The target is a JAB domain-containing protein from Sphingobium.

Target sequence: MTLWLSATANLRILELGTAFHPLETGGVMLGWHDGEDRIVARVIGPGPRAMHGRHAFIPDHAWQLEQIGKAFSASAGDLDYLGDWHTHPDTPAVMSNEDHMTLRRIAKRVPRAAMLITSLSEERFESRAWTYNKPGLLARARSVETDVRIFEPPEEWGLEKIGGPNLQ

Starting binder sequence: RVYKASDYDEFIKEFQKIYEKNGAMSYFEFLEAVFELLREAKEKFGSSSSSRSSFSKAARRRARRR

Predicted complex (target, then binder):
Amino acid sequence: MTLWLSATANLRILELGTAFHPLETGGVMLGWHDGEDRIVARVIGPGPRAMHGRHAFIPDHAWQLEQIGKAFSASAGDLDYLGDWHTHPDTPAVMSNEDHMTLRRIAKRVPRAAMLITSLSEERFESRAWTYNKPGLLARARSVETDVRIFEPPEEWGLEKIGGPNLQ
Amino acid sequence: RVYKASDYDEFIKEFQKIYEKNGAMSYFEFLEAVFELLREAKEKFGSSSSSRSSFSKAARRRARRR
């Protein structure tokens, strides 16, 4: 199982992470499932009214909802909500207890939801992802790490045109 | 008084409680709204998206060697 992160989405994450460094930022991942794989076509950022802290942030949910609606309409229903992303400025890309609880909460509504964490410092980044699932028949559902790979999206996707205004 | 980083994060959490108490959208309400938007989009445009299969295959080929 792999989470395929489009280079467009990765660039957006890095731009936002750098802009808010040394504070956390984040948002949502949009794309689709392909078998056991997840294809992240684009991301939505925190929104203009978000609050950012060193180890947490509060998104502008109303703004994010508006952007998600536009993306669903612009893609003619091809995009799904895949889960959340956030940054760990100067901190390893490892889920906190709070991140695990958030992923579990998402997974109650979005089966096979994912969390993507991008650790970034001045000129380096590392991205890791988790999904919330049952690893076995008798096991409890838990966060399970998923491989992350970056790919170049086809130009036919028009991701630069679908992106809408950048969050400032 | 000197604030530590942990104090700043606790301030953000306390602000979130006040924000939600005053009728701002909670995370739970946000997830419910996202789910409804997704349902509405699927109803409006249908669930046929054969281009997604083809799309993922092309994406895998482009990433395979890079």

Binding has not been measured, and all structures and outcomes described here are computed predictions.

## Design 1: M25W

Binder Met25, in the loop before helix 2, lies against target His61 and Leu65, and its backbone hydrogen-bonds to His61. Carrying M25W, the binder is probably weaker than the starting design, which remains the reference. No reliable pose emerges, but the rigid indole may be too bulky for this spot.

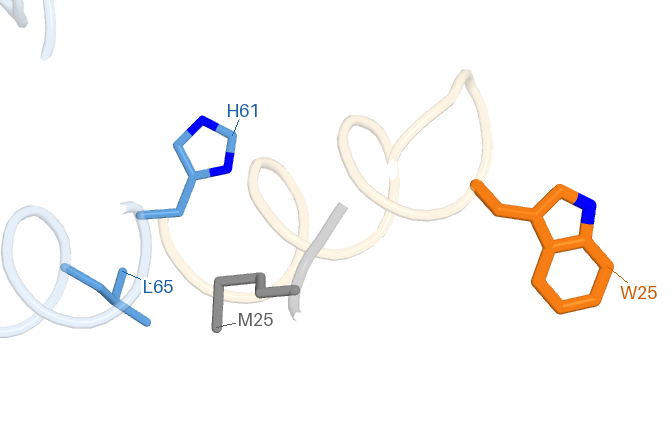
M25W laid onto the earlier pose beside target His61 and Leu65, with the old side chain gray, the new one orange and target residues blue. These views use one predicted model apiece and draw its polar contacts as dashes; some don't hold up in repeat predictions, and the text doesn't count them.

## Design 2: M25Q

The same methionine, between target His61 and Leu65, becomes glutamine. The M25Q variant is predicted to lose affinity, and its placement is uncertain. Glutamine is similar in length but polar, so the two replacements together suggest a preference for a flexible, nonpolar side chain.

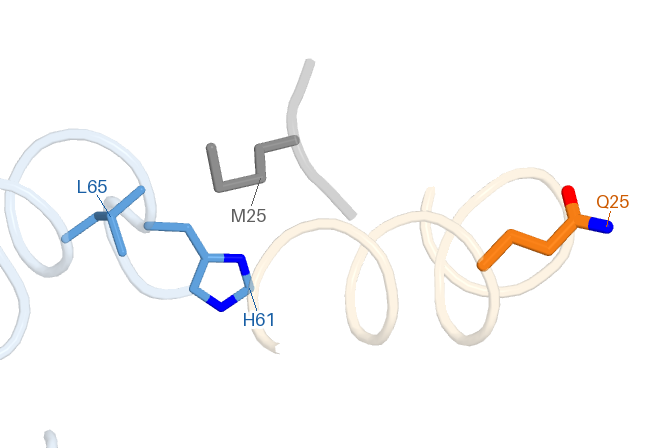
M25Q laid onto the earlier pose beside target His61 and Leu65.

## Design 3: Y19D, F30D and R60T

Binder Tyr19 has no persistent target contact, Phe30 in helix 2 nestles among target Val28, His61, Gln64, Leu65 and Ile68, and Arg60 in helix 3 forms salt bridges with target Asp34 and Asp37. Predicted binding strength for this variant is far lower than for the reference. No dependable pose is found. Burying a carboxylate in a largely hydrophobic pocket is a plausible cause, although the three replacements cannot be separated.

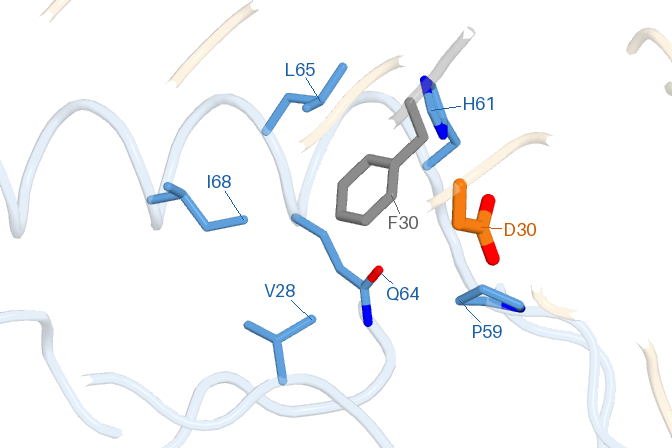
F30D among target Val28, Pro59, His61, Gln64, Leu65 and Ile68.

## Design 4: F30L and L31N

Binder Phe30 fills the pocket just described, while its neighbor Leu31 rests on target Tyr81, Arg105 and Ile106. What the pair produces in the prediction is much weaker binding, with no settled pose. Leucine may underfill the pocket, and asparagine brings an amide to a nonpolar surface; either could be responsible.

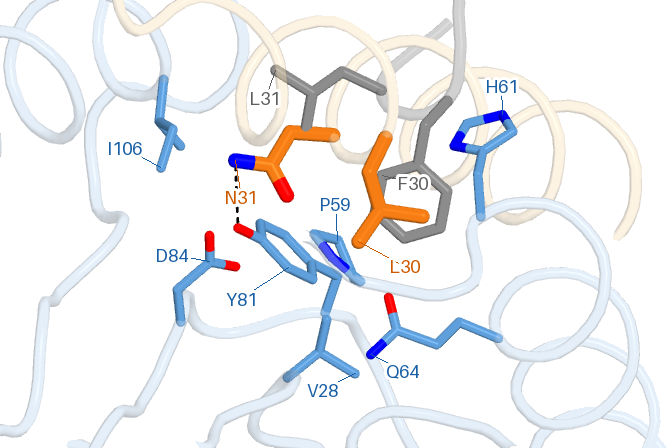
F30L and L31N near target Val28, His61, Tyr81 and Ile106.

## Design 5: A5S, A33S and K42A

Binder Ala5 touches target Arg54, Ala33 touches target Leu65, and Lys42 pairs with target Asp80. Under these replacements, predicted binding is worse. The complex is too uncertain to interpret, but a hydroxyl beside Leu65 or the removal of a charge pair might contribute.

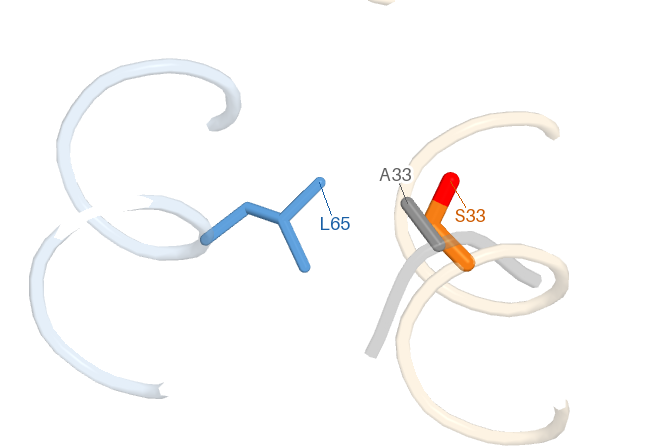
A33S beside target Leu65.

## Design 6: F15Y, R52Y and A59P

Binder Phe15 contacts target Met51. In helix 3, Arg52 lies on target Trp32 and Asp78 and forms a salt bridge with Asp80, while Ala59 meets target Phe151 and Trp157. When binding is modelled, the result is approximate parity with the reference, which is retained.

The pose shifts: Tyr15 adds target Ile58, Tyr52 has no lasting contact, and Pro59 sits against target Trp4, Ile39 and Phe151. New packing, including that of binder Phe11, may offset what the arginine supplied.

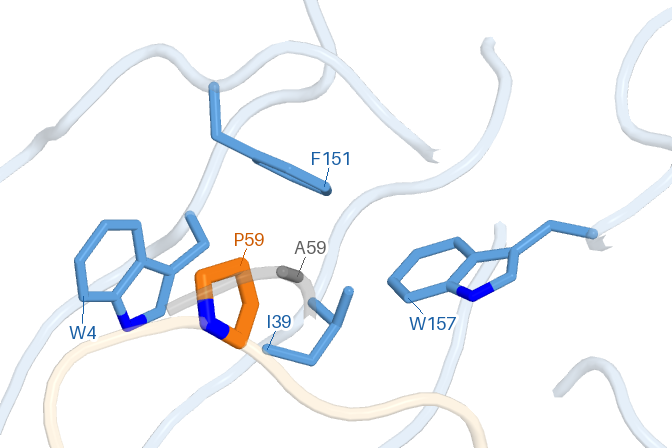
A59P with target Trp4, Ile39, Phe151 and Trp157.

## Design 7: L37H

Binder Leu37, in helix 2, packs against target Leu65 and Phe72. Carrying L37H, the binder is probably weaker than the reference. The model cannot place it with confidence, but a polar imidazole would seem a poor match for this hydrophobic face of the target helix.

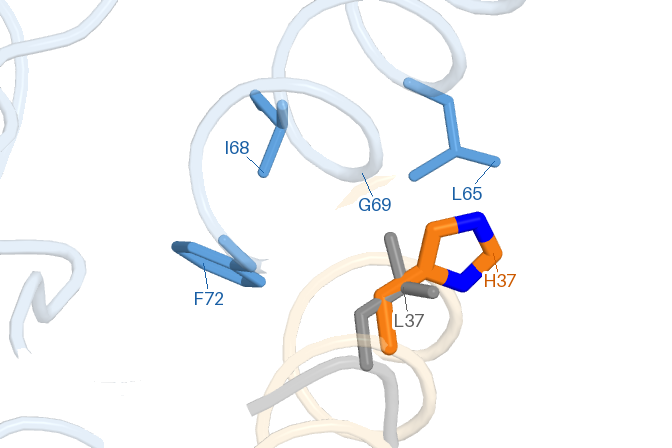
L37H near target Leu65, Ile68, Gly69 and Phe72.

## Design 8: A33K and F45L

Binder Ala33 sits against target Leu65, and Phe45, farther along helix 2, covers target Ser73, Ala76 and Gly77. The variant is predicted to lose affinity and lacks a clear pose. Lysine may be too long and charged for the alanine's place, or leucine may cover the shallow patch less well than a ring.

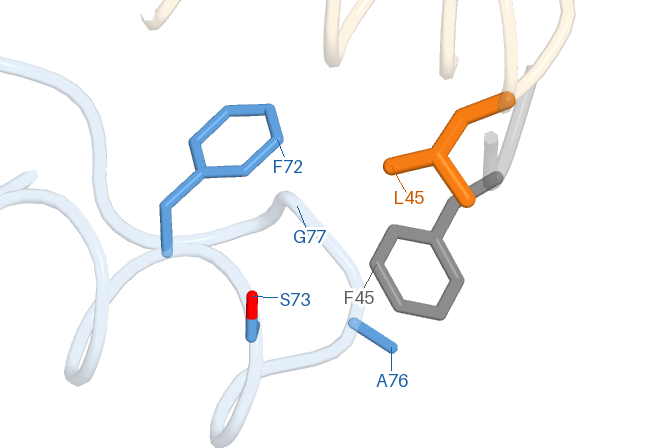
F45L near target Phe72, Ser73, Ala76 and Gly77.

## Design 9: R52D

Binder Arg52 rests on target Trp32, hydrogen-bonds to the backbone of Asp78 and pairs with Asp80. Predicted binding strength for R52D is lower than for the reference, and no trustworthy pose results. Since neutral tyrosine is tolerated in Design 6, albeit with other changes, repulsion from the two aspartates is a likelier explanation than loss of the arginine alone.

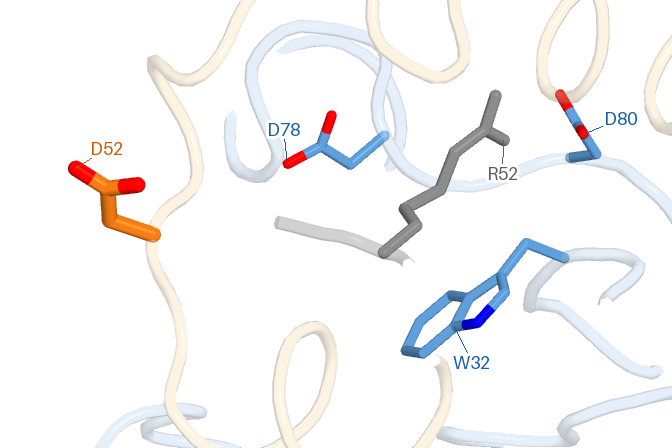
R52D laid onto the earlier pose near target Trp32, Asp78 and Asp80.

## Design 10: L38R

Binder Leu38, in helix 2, touches target Phe72 and Asp80. What L38R produces is much tighter predicted binding, and this design becomes the reference.

Arg38 keeps both contacts and adds a salt bridge with Asp80 and a hydrogen bond to the backbone of target Arg109. Binder Lys42 loses its own bridge to Asp80. Arginine probably suits this mixed site because its aliphatic stem preserves the packing while its charged tip satisfies a carboxylate that leucine could only cover.

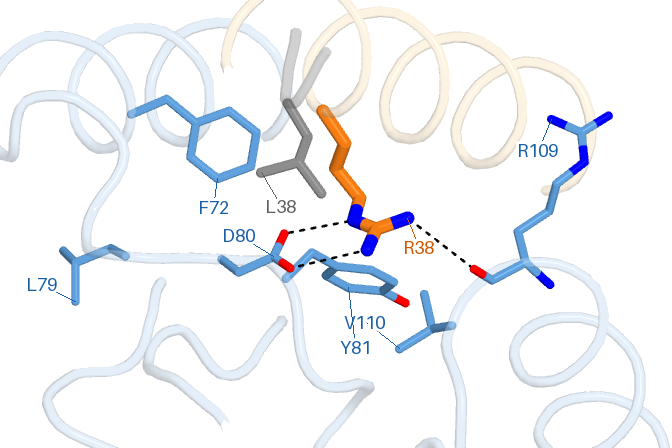
L38R with target Phe72, Asp80, Tyr81 and Arg109.

## Design 11: F35E and F55M

In the new reference, binder Phe35 contacts target Arg109 and Val110, and Phe55 contacts target Trp157. Under F35E and F55M, predicted binding is essentially unaffected, and neither is kept.

The pose shifts, with Glu35 only grazing Arg109 and Met55 reaching target Trp32 as well as Trp157. Neither aromatic ring appears essential, though opposing effects could be cancelling.

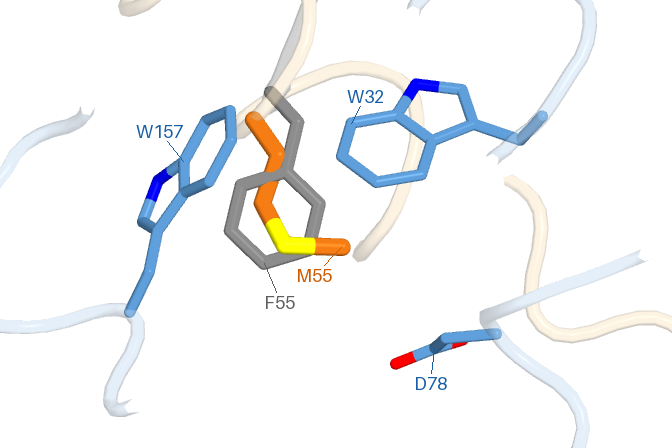
F55M with target Trp32, Asp78 and Trp157.

## Design 12: I12V

Binder Ile12, in helix 1, touches target Met51, His52 and Ile58. The modelled result for I12V is near parity with the reference, which stands. The shorter valine makes no consistent contact, but binder Phe11 picks up target Ala56, Phe57 and Ile58. Helix 1 seems able to trade one set of contacts for another at little cost.

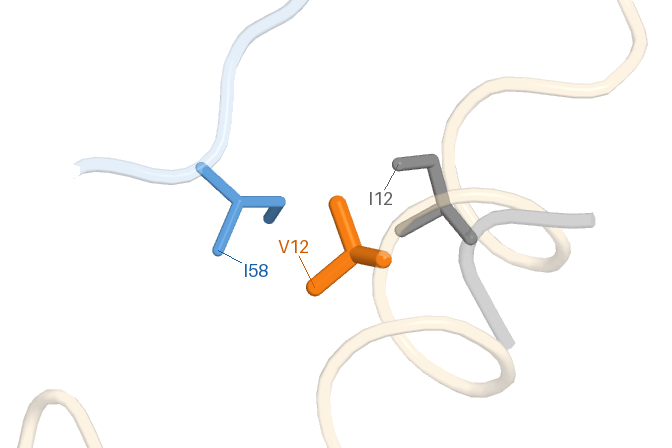
I12V near target Ile58, with the old binder laid onto the new pose.

## Design 13: Q16L, F35Y and R60K

Binder Gln16 touches target Ile58, Phe35 lies on target Arg109 and Val110, and Arg60 contacts target Trp4 and pairs with Asp37. Carrying these replacements, the binder probably binds about as well as the reference, so they are not adopted.

Helix 1 relocates, bringing Leu16 onto target Leu65 and Glu66 and binder Tyr8 onto target Phe72 and Ser73. Tyr35 retains Arg109, and Lys60 bridges target Asp34 and Asp37, suggesting that either basic residue can serve there.

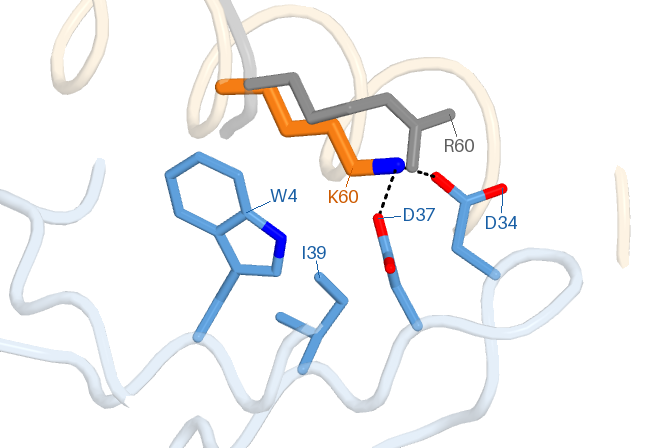
R60K with target Trp4, Asp34, Asp37 and Ile39.

## Design 14: R39E and F55K

Binder Arg39, in helix 2, has no stable target contact, while Phe55 packs against target Trp157. The variant gains predicted affinity and becomes the reference, retaining L38R.

Lys55 lies against target Trp32 and Trp157 and forms a salt bridge with Asp78. Methionine reaches the same rings in Design 11 without a net gain, so the charge may be what matters. Binder Arg62 also gains hydrogen bonds to the backbone of target Glu152. Glu39 stays clear of the target, but an indirect contribution cannot be excluded.

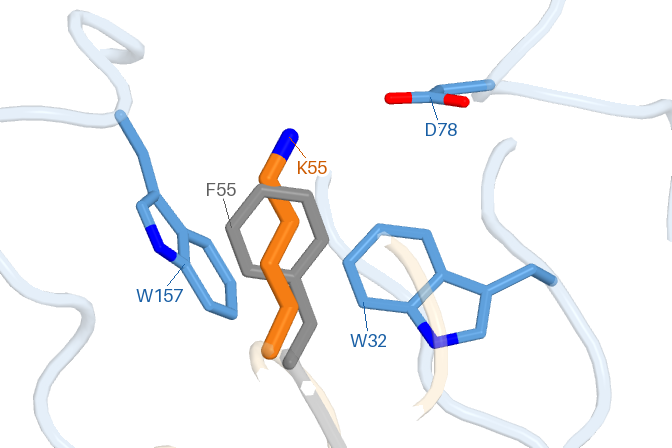
F55K with target Trp32, Asp78 and Trp157.

## Design 15: Q16L, G23P and S54R

Binder Gln16 in helix 1, Gly23 in the following loop and Ser54 in helix 3 all lack sustained target contacts in the current reference. Predicted binding strength for the variant is higher, and all three replacements are carried forward.

Leu16 settles on target Leu65 and Glu66, Pro23 brushes target Arg49 and Ala62, and Arg54 remains out of contact. Helix 1 leaves target Met51, and binder Tyr8 and Asp9 engage the region around target Ser73. Q16L accompanies a similar move in Design 13 without a gain, so it cannot take sole credit; proline may help by stiffening the loop.

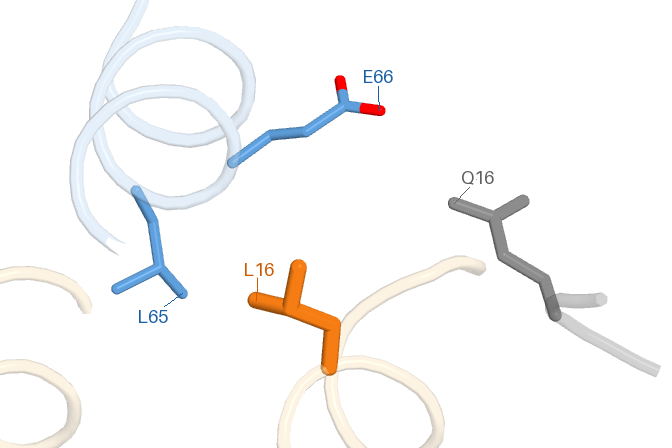
Q16L beside target Leu65 and Glu66, with the old binder laid onto the new pose.

## Design 16: Y8T, F11V and R64M

Binder Tyr8 now covers target Phe72, Ser73, Ala76 and Gly77, and Phe11 also meets Phe72. Near the C-terminus, binder Arg64 makes a backbone hydrogen bond with target Ile150 and a salt bridge with Glu152. What the three replacements produce is far weaker predicted binding, and the reference stands.

Thr8 and Val11 lose hold of the target, and binder Asp9, Ile12 and Leu16 also shed contacts. Met64 keeps the backbone bond and touches target Phe151, but forfeits the salt bridge. Both the loosening of helix 1 and the missing charge may contribute.

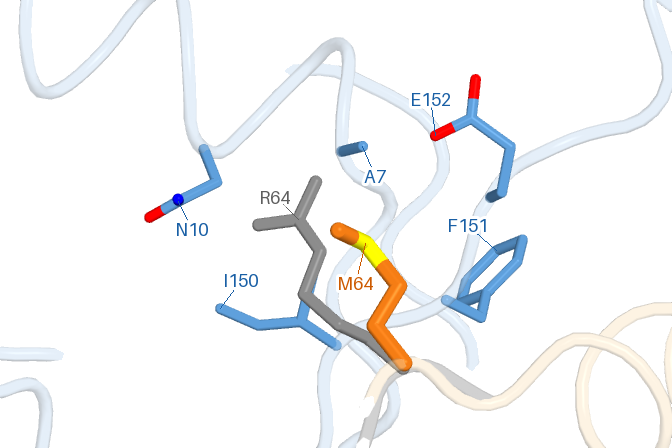
R64M near target Ile150, Phe151 and Glu152.

## What the target favors

Design 15 is the best overall. It combines Q16L, G23P, L38R, R39E, S54R and F55K, and is predicted to bind far better than the starting design, through a confidently modelled interface.

Final binder sequence: RVYKASDYDEFIKEFLKIYEKNPAMSYFEFLEAVFELREEAKEKFGSSSSSRSRKSKAARRRARRR

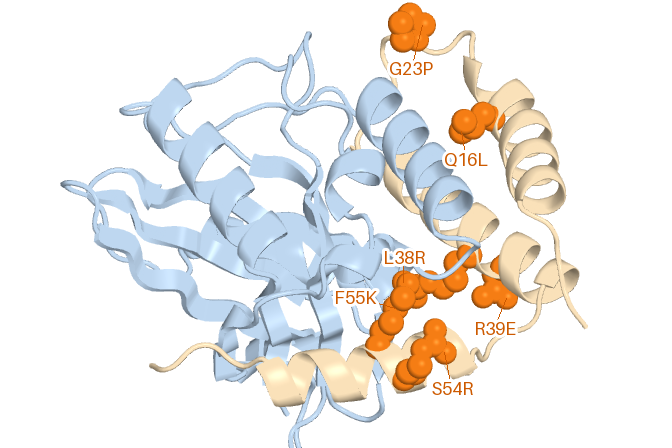
The final complex, with the target pale blue, the binder pale orange and side chains that differ from the start as orange spheres.

The predictions favor nonpolar coverage of the target helix running from His61 to Ser73. The binder supplies a flexible methionine at 25, phenylalanine at 30, a small alanine at 33, leucine at 16 and aromatic rings at 8 and 11. Next to this patch, binder Leu31 lies on target Ile106, and Tyr27 hydrogen-bonds to target Asp84. Many of these positions are tested only in combination, and Tyr27 not at all.

At the target's acidic sites, the predictions favor long, positively charged side chains. The clearest case is binder Arg38 against target Asp80. Less direct support exists for lysine at 55 beside target Asp78 and its neighboring tryptophans, arginine or lysine at 60 facing target Asp34 and Asp37, and arginine at 64 facing target Glu152.

The changes to avoid, as modelled, are polar replacements at binder positions 25, 30, 31, 33 and 37, a bulky ring at 25, a negative charge at 52, and probably smaller side chains at 8 and 11 once helix 1 rests on target Phe72.